User: Which surface of this bacterial anti-sigma factor antagonist does the nanobody cover?

Target: MEIKLETINNITILNVEGDIFAEDSMKLKDALDKLFQSNKIKVILNLDKTNVISSVGLGVILAALIKFRKYSGDICLCLVKDFVKKVLKTTKVDNIVEAYENVAAAVEALS

Starting nanobody: QVQLVESGGGLVQPGRSLRLSCAASGYISSFKRTAWYRQAPGKQRELVASIYSGGYIVYADSVKGRFTISRDNGKNTVYLQMNSLKPEDTAVYYCNVGSLAYWGQGTQVTVSS

This is the structural model for those sequences.
Amino acid sequence: MEIKLETINNITILNVEGDIFAEDSMKLKDALDKLFQSNKIKVILNLDKTNVISSVGLGVILAALIKFRKYSGDICLCLVKDFVKKVLKTTKVDNIVEAYENVAAAVEALS
Amino acid sequence: QVQLVESGGGLVQPGRSLRLSCAASGYISSFKRTAWYRQAPGKQRELVASIYSGGYIVYADSVKGRFTISRDNGKNTVYLQMNSLKPEDTAVYYCNVGSLAYWGQGTQVTVSS
């Protein structure tokens, strides 16, 4: 799994390239922790290349989301594929995290 | 487009109560999460409470047990009941929906003797 960053105004996009297995979760956590420490707390996770996400990976996202929301930030998802969308629904994480159809919609929500 | 209008702020003595209301122009039931934030002078805006469409509720540690968030979908309104108010609760209170997209103009709460 690789992560490529982009910035649009004060919003950071994490382009996740590959599946998020349990062994990838520390890399994701470190990326989100660095953004929080830099006060870059408006974040989009682009999952257009992610077919699978582990429960550990979901936990990392949720822990960061709660922390970001504490300070008027947020973490949103976009371009979520069907299997990951099903996982979000069955775990009820879809009640907590927002997912948008494309990057532009997510950017609008964080602006 | 959603417009949000807060009301119910004011000046009160410590230990008293206030109830904030947030009236929405759009259907509040269409949003997964509704939140109250506050901003004191010189501080960053912080979460006070949030309520999710499924009934899940989050409170900041500093207000737990004293504040209660609720939502009335029929009246298209979100409430924040604030009991046992302290001077450190002094802030402008904002309601928020749609992630970070829609905010009210804020209502001032001042707790002072």
């Amino acid at each position: 799994m690789e992560i490529k960053l982009e910035t649009i105004n004060n919003i950071t996009i994490l382009n996740v390239e590959g599946d998020i297995f349990a062994e990838d979760s520390m890399k994701l956590k470190d990326a989100l922790d660095k953004l929080f420490q830099s006060n870059k707390i408006k974040v989009i996770l682009n999952l257009d290349k992610t077919n699978v996400i582990s429960s550990v990976g979901l936990g990392v996202i949720l822990a960061a989301l709660i922390k970001f929301r504490k300070y008027s930030g947020d973490i949103c998802l976009c371009l979520v594929k069907d299997f990951v969308k099903k996982v979000l629904k069955t775990t009820k994480v879809d009640n907590i995290v927002e997912a948008y159809e494309n990057v532009a919609a997510a950017v609008e929500a964080l602006s | 487009q959603v417009q949000l209008v807060e009301s119910g702020g004011g000046l009160v003595q410590p230990g008293r109560s206030l109830r904030l209301s947030c009236a929405a122009s759009g259907y509040i039931s269409s949003f997964k999460r509704t939140a109250w934030y506050r901003q004191a002078p010189g501080k960053q805006r912080e979460l006070v409470a949030s309520i999710y469409s499924g009934g899940y509720i989050v409170y900041a540690d500093s207000v737990k047990g004293r504040f209660t968030i609720s939502r009335d979908n029929g009246k298209n309104t979100v409430y924040l009941q604030m009991n046992s108010l302290k001077p450190e609760d002094t802030a402008v209170y904002y309601c928020n929906v749609g992630s970070l997209a829609y905010w009210g103009q804020g209502t001032q709460v001042t707790v002072s003797s």

Model: It covers the target's helix end and adjoining stretch from Arg69 to Asp74, the segment from Asp94 to Glu98, and the chain end around Ala109. Numbering runs sequentially along each chain, without an antibody scheme. Every structure and binding outcome here is a computed prediction, not a measurement.

User: The binder's Arg33 lies against target Arg69, while its Tyr52 hydrogen-bonds to that arginine and touches target Ile96. What would you expect from serine in place of Arg33 and leucine in place of Tyr52?

Model: Expect much weaker binding, with no reliable placement on the target. Removing a like-charge pairing sounds helpful, but losing the tyrosine's hydrogen bond may outweigh it. The starting nanobody remains the working design.

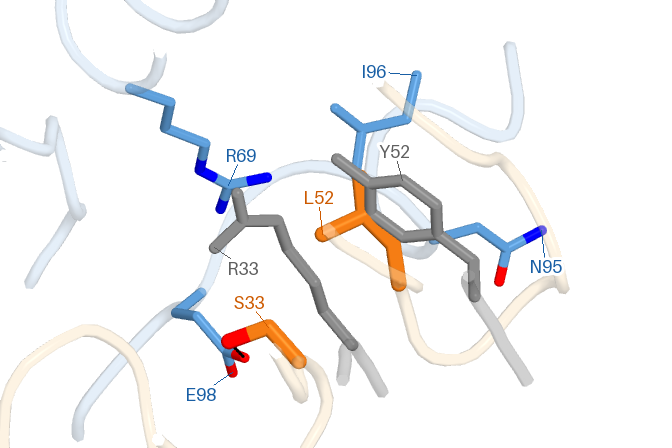
Leucine in place of Tyr52 and serine in place of Arg33, with old side chains gray, new ones orange, and target residues, including Arg69 and Ile96, blue. Throughout, dashed lines are the polar contacts of just the one model drawn; the text counts only contacts that most of the models share.

User: At those same positions, is binding diminished with proline in place of Arg33 and tryptophan in place of Tyr52?

Model: Yes, predicted binding is greatly diminished, and the docking is uncertain. Proline may distort CDR1, the first binding loop, and tryptophan lacks the tyrosine's hydroxyl.

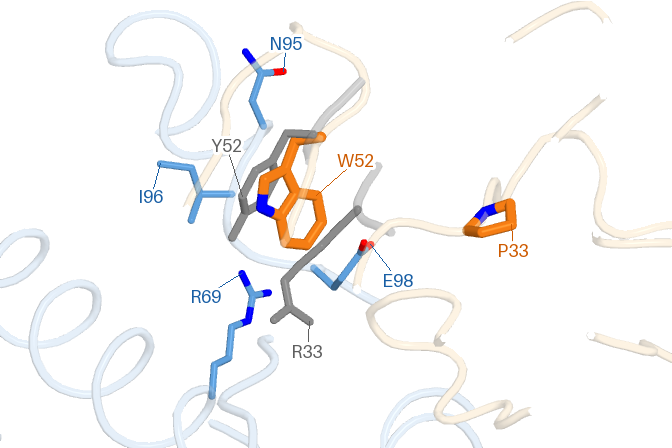
Tryptophan in place of Tyr52 and proline in place of Arg33, overlaid on the earlier pose near target Arg69 and Ile96.

User: In CDR3, Leu100 nestles among target Lys42, Ser72, Gly73, Asp74 and Leu110, and both it and Ala101 form backbone hydrogen bonds with target Ala109. Does it cost anything to put valine in place of Leu100, leucine in place of Ala101 and lysine in place of Tyr52?

Model: Yes, much of the predicted binding is lost, and no clear complex emerges. Lysine may be repelled by target Arg69, though either loop mutation could contribute.

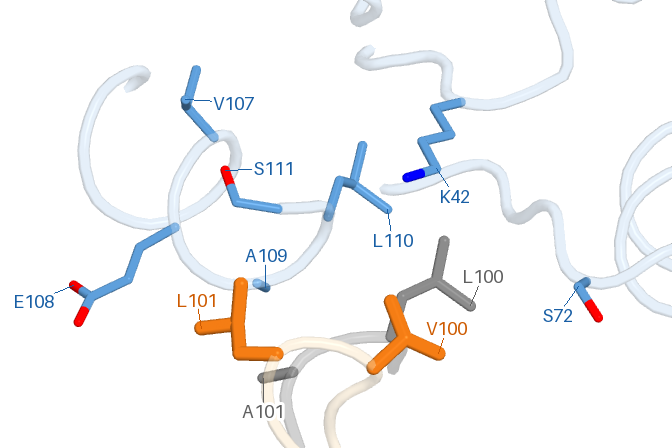
Valine in place of Leu100 and leucine in place of Ala101, near target Ala109 and Leu110.

User: The binder's Gly98 grazes target Ala109, and its Ser99 touches that alanine and hydrogen-bonds to target Asp74. What about arginine in place of Gly98 and asparagine in place of Ser99?

Model: Expect far weaker binding. The contacts are unresolved, but a long side chain replacing glycine could crowd or reshape the loop.

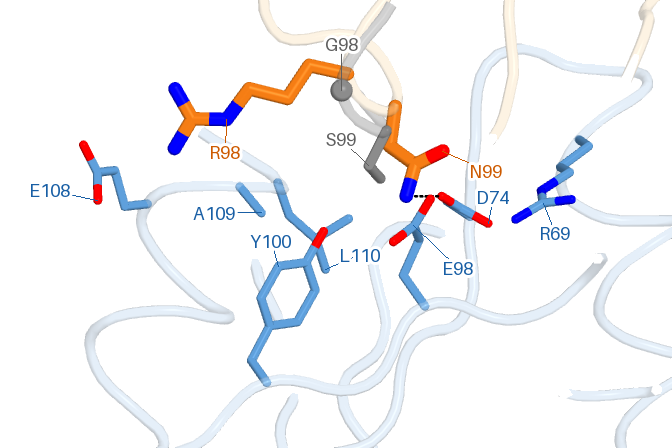
Asparagine in place of Ser99 and arginine in place of Gly98, near target Asp74 and Ala109.

User: The binder's Ser30 makes no lasting target contact. Is binding diminished with asparagine in place of Ser30 and proline in place of Ser99?

Model: Yes, it is diminished in the prediction. Asn30 stays off the target, while Pro99 meets target Cys76 and Glu98 without bonding to Asp74. Proline's rigid backbone may suit this loop poorly.

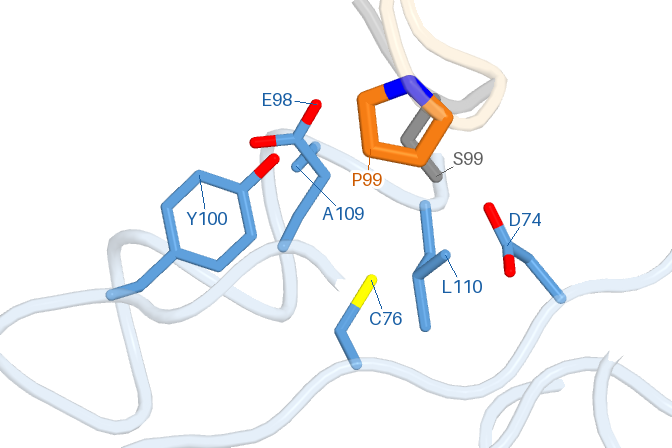
Proline in place of Ser99, near target Asp74, Cys76 and Glu98.

User: Does tyrosine in place of Arg33, with phenylalanine in place of Ser99, cost anything? The old residues meet target Arg69 and Asp74, respectively.

Model: Yes, predicted binding falls steeply, leaving no trustworthy arrangement. Phenylalanine's rigid, nonpolar ring may fit badly beside the aspartate.

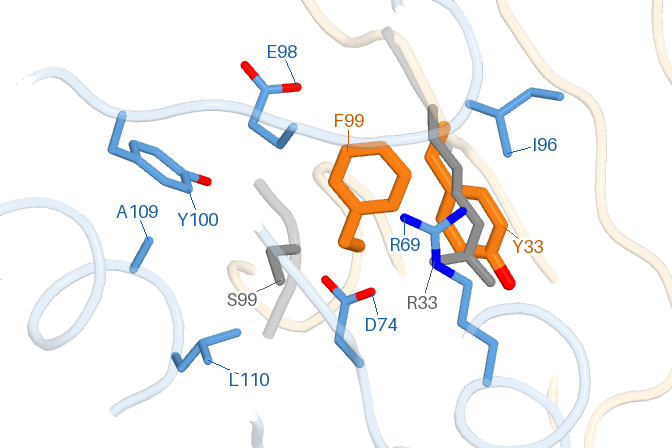
Phenylalanine in place of Ser99 and tyrosine in place of Arg33, near target Arg69 and Asp74.

User: What would you expect from lysine in place of Ser99 and threonine in place of Leu100, replacing two neighbours of target Asp74?

Model: Expect much weaker binding. Lysine could in principle pair with the aspartate, but this candidate finds no dependable position, so contacts cannot show which mutation matters.

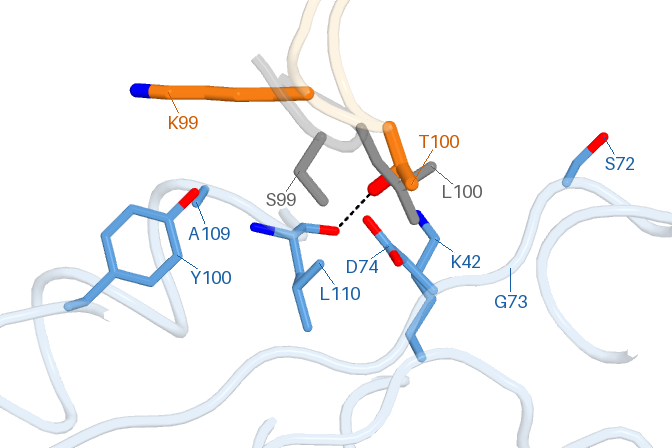
Threonine in place of Leu100 and lysine in place of Ser99, near target Asp74 and Leu110.

User: In CDR2, Gly54 and Tyr56 lack consistent target contacts. Is binding diminished with valine in place of Gly54, isoleucine in place of Tyr56 and arginine in place of Ser99?

Model: No, predicted binding is enhanced, and all three mutations enter the working design. Val54 rests against target Asn95, Ile56 brushes target Ile96, and Arg99 touches target Ala109 without the Asp74 bond. The added CDR2 packing may explain the gain, though no mutation is isolated.

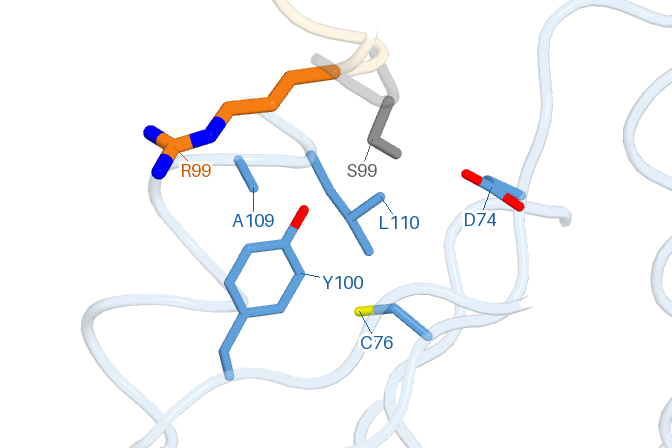
Arginine in place of Ser99, near target Asp74 and Ala109.

User: The binder's Tyr52 still bonds to target Arg69, and its Ala101 to target Ala109. Is there a cost to phenylalanine in place of Tyr52 and proline in place of Ala101?

Model: Yes, a large predicted one, with no convincing docking. Phenylalanine lacks the hydroxyl and proline lacks a backbone amide hydrogen, so both bonds could be lost.

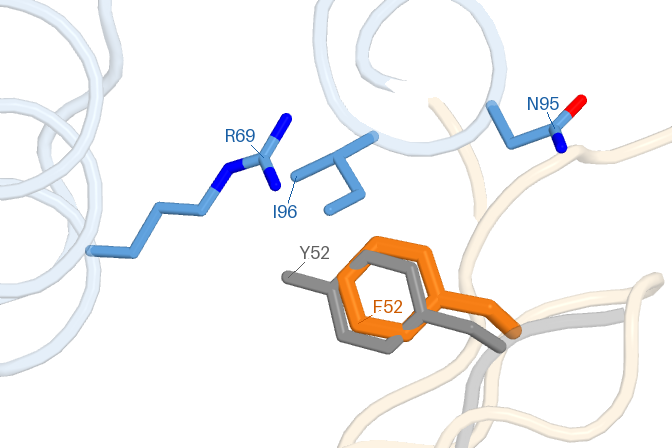
Phenylalanine in place of Tyr52, near target Arg69, Asn95 and Ile96.

User: What would you expect from asparagine in place of Ser30 and methionine in place of Thr34? Neither old residue reliably touches the target.

Model: Expect stronger binding, probably, and both join the working design. Neither new residue makes steady target contact, although the binder's Ala101 now reaches target Ser111. Direct contacts do not explain the gain; a shift in CDR1's shape might.

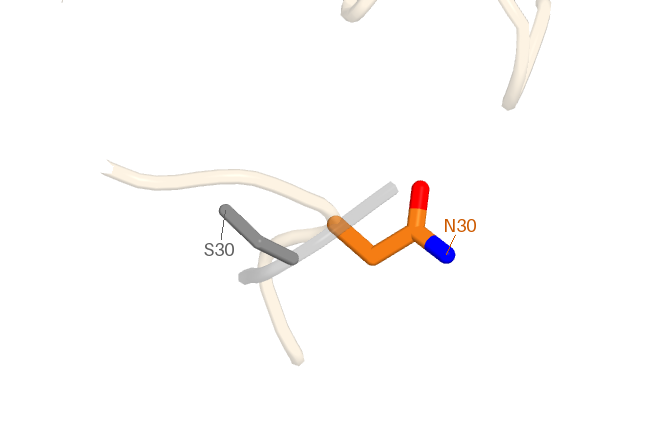
Asparagine in place of Ser30, with no target residue near enough to draw.

User: The binder's Lys32 bonds to the backbones of target Asp94 and Val97 and forms a salt bridge with target Glu98. Is binding diminished with tyrosine in place of Lys32, phenylalanine in place of Tyr52 and serine in place of Ala101?

Model: Yes, predicted binding is sharply diminished, and the placement is unreliable. Losing both the lysine's charge and the Tyr52 hydroxyl plausibly removes polar anchors.

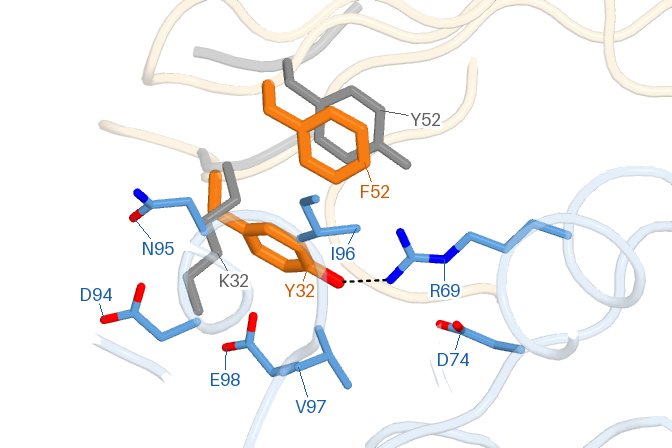
Tyrosine in place of Lys32 and phenylalanine in place of Tyr52, near target Arg69, Asp94 and Glu98.

User: The binder's Arg99 leans on target Ala109, and its Leu100 bonds to that residue's backbone. Does lysine in place of Arg99, with phenylalanine in place of Leu100, cost anything?

Model: Yes, a great deal of predicted binding. Lys99 keeps the Ala109 contact and Phe100 occupies the leucine's site, but the backbone bond disappears, as does Lys32's bond to target Val97. The larger ring may displace the loop.

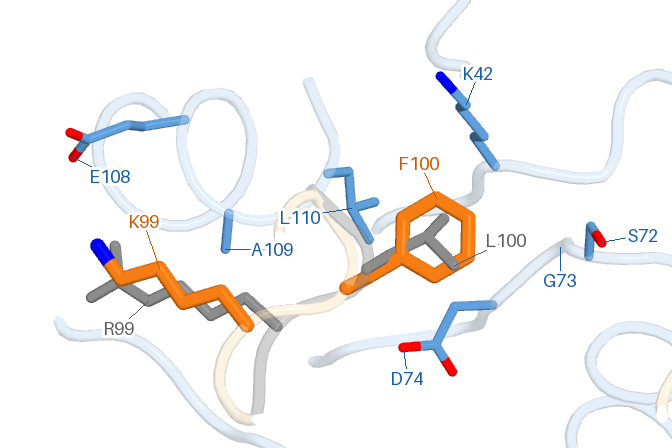
Phenylalanine in place of Leu100 and lysine in place of Arg99, near target Gly73 and Ala109.

User: The binder's Gly98 now skims target Glu98. What would you expect from lysine in place of Gly98, serine in place of Arg33 and phenylalanine in place of Leu100?

Model: Expect far weaker binding, with no settled complex. Added bulk in CDR3 may outweigh any charge benefit.

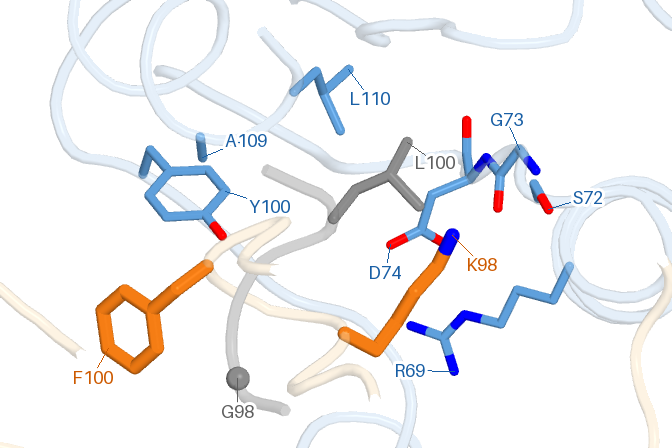
Phenylalanine in place of Leu100 and lysine in place of Gly98, overlaid on the earlier pose near target Asp74 and Ala109.

User: Is binding diminished with proline in place of Arg99 and isoleucine in place of Leu100, replacing two partners of target Ala109?

Model: Yes, greatly, in the prediction. Both new residues only graze the target. Position 100 loses its backbone bond and Lys32 its bond to target Val97, suggesting that the stiffer loop seats poorly.

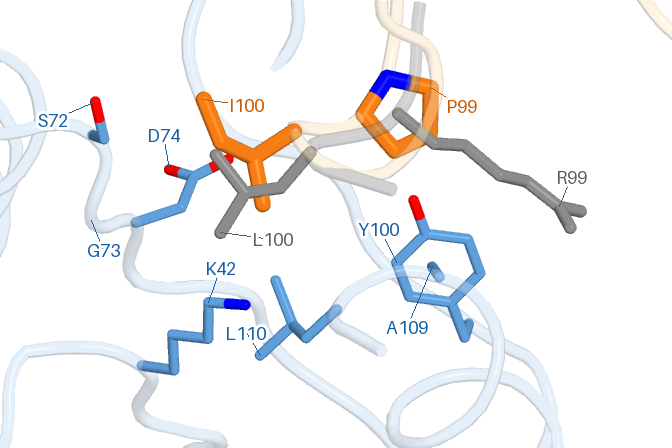
Isoleucine in place of Leu100 and proline in place of Arg99, near target Tyr100 and Ala109.

User: The binder's Ile56 now rests on target Ile96. Does aspartate in place of Ile56, with threonine in place of Arg99, cost anything?

Model: Yes, predicted binding drops heavily. Thr99 touches target Asp74 and bonds to target Tyr100, but Asp56 makes no lasting contact, and Lys32 again lets go of target Val97. A charged side chain probably suits the nonpolar Ile96 poorly.

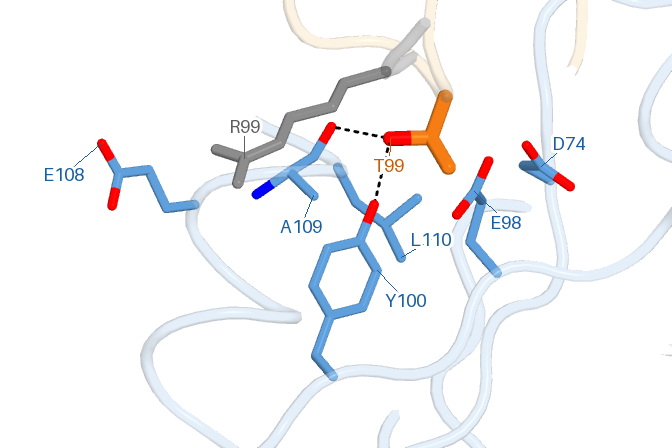
Threonine in place of Arg99, near target Asp74 and Tyr100.

User: The binder's Val54 lies against target Asn95. What would you expect from asparagine in place of Val54 and threonine in place of Arg99?

Model: Expect much weaker binding. Asn54 keeps that contact and Thr99 bonds to the backbone of target Ala109, yet Lys32 loses its bond to target Val97 and its packing against target Glu98. Both Thr99 candidates loosen Lys32, hinting at a shared cause without isolating it.

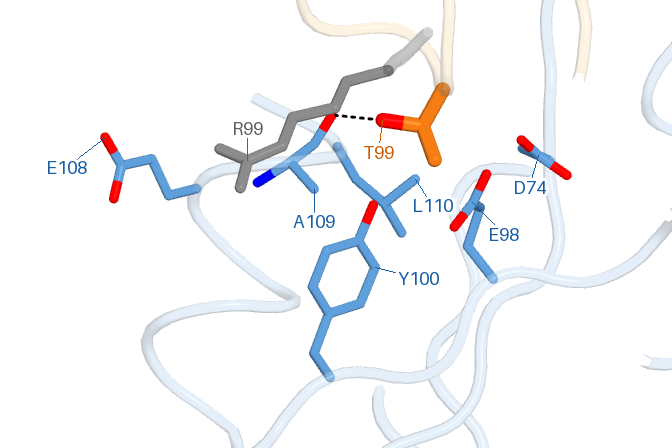
Threonine in place of Arg99, near target Glu98 and Ala109.

User: The binder's Arg99 touches target Ala109, and its Leu100 touches target Lys42, Gly73, Asp74 and Leu110. Is binding diminished with serine in place of Arg99 and threonine in place of Leu100?

Model: No, predicted binding is enhanced, and this becomes the working design. Ser99 restores the bond to target Asp74. Thr100 keeps the backbone bond to target Ala109, touches Gly73 and Leu110, and adds a hydrogen bond to Leu110's backbone. Small hydroxyl side chains seem to suit this polar edge together. Thr100 fares badly in the earlier candidate with Lys99, so context evidently matters.

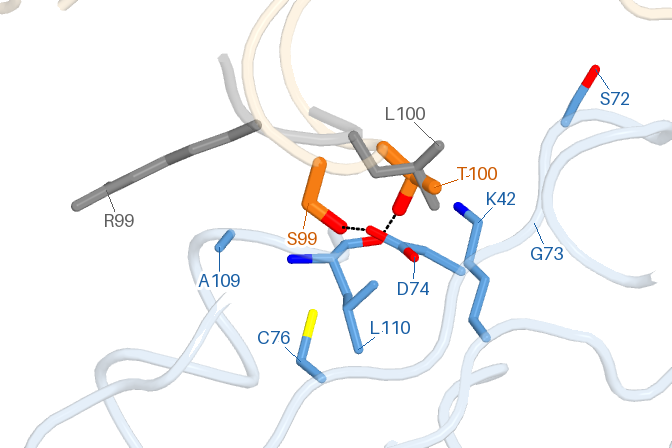
Threonine in place of Leu100 and serine in place of Arg99, near target Asp74, Ala109 and Leu110.

User: The binder's Lys32 still pairs with target Glu98, and its Arg33 flanks target Arg69. Is there a cost to histidine in place of Lys32, tryptophan in place of Arg33 and leucine in place of Thr100?

Model: Yes, a large predicted loss. His32 bonds to target Asn95 and Trp33 lies on Arg69, but the salt bridge goes, along with hydrogen bonds to target Asp74, Asp94, Val97 and Leu110. Histidine probably lacks lysine's reach and charge, though the other mutations may contribute.

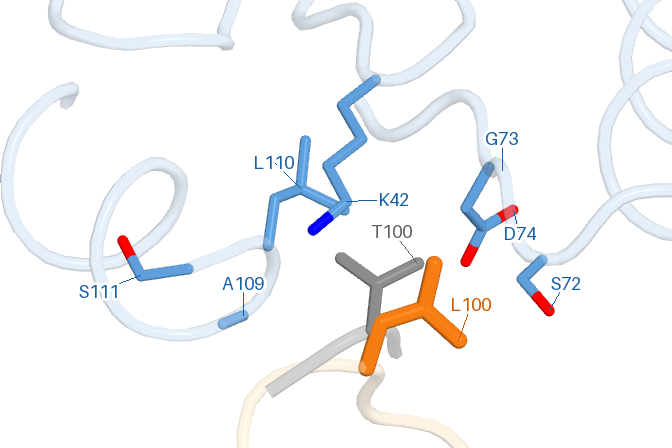
Leucine in place of Thr100, near target Ser72, Gly73 and Asp74.

User: What would you expect from valine in place of Ser99 and tryptophan in place of Thr100, replacing the partners of target Asp74 and Leu110?

Model: Expect far weaker binding, with no credible placement. Both hydroxyls vanish, and tryptophan may be too large here.

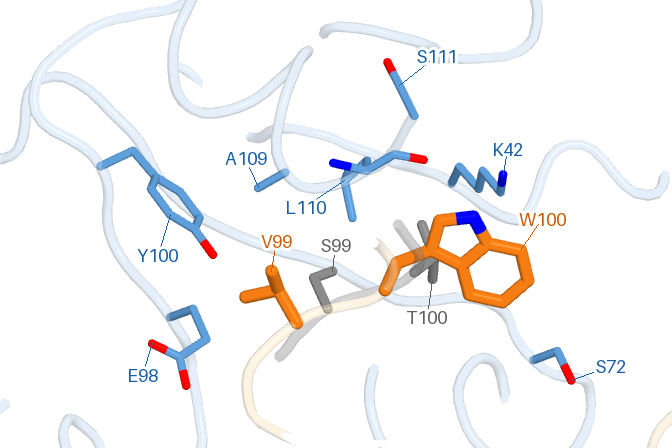
Tryptophan in place of Thr100 and valine in place of Ser99, near target Ala109 and Leu110.

User: Which design is best overall, and what does this target want?

Model: The best is the working design with Asn30, Met34, Val54, Ile56 and Thr100, and serine restored at 99. It is predicted to bind far better than the start, with a confidently modelled interface.

Final nanobody: QVQLVESGGGLVQPGRSLRLSCAASGYISNFKRMAWYRQAPGKQRELVASIYSVGIIVYADSVKGRFTISRDNGKNTVYLQMNSLKPEDTAVYYCNVGSTAYWGQGTQVTVSS

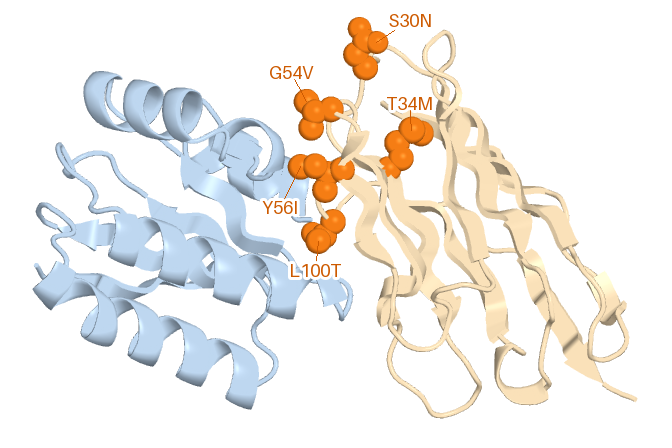
The final complex, with the target pale blue, the binder pale orange and side chains that differ from the start as orange spheres.

The predictions favor a long, positive lysine at binder position 32, reaching target Glu98 and the Asp94 and Val97 backbones, and tyrosine at 52, meeting target Arg69 and Ile96. Compact nonpolar residues at 54 and 56 cover target Asn95 and Ile96. In CDR3, they favor glycine at 98, serine at 99 for target Asp74, threonine at 100 for target Leu110, and alanine at 101, with the last two bonding through their backbones to target Ala109. The binder's unchanged framework residues Tyr37, Gln44, Arg45, Leu47 and Trp103 hold the target from Arg69 to Ser72.

The predictions disfavor candidates with proline in CDR3, long side chains at 98, aromatic rings at 100 or aspartate at 56. No candidate replacing Arg33 improves, despite the like charge beside it. Because every candidate combines mutations, these preferences for individual positions remain inferences.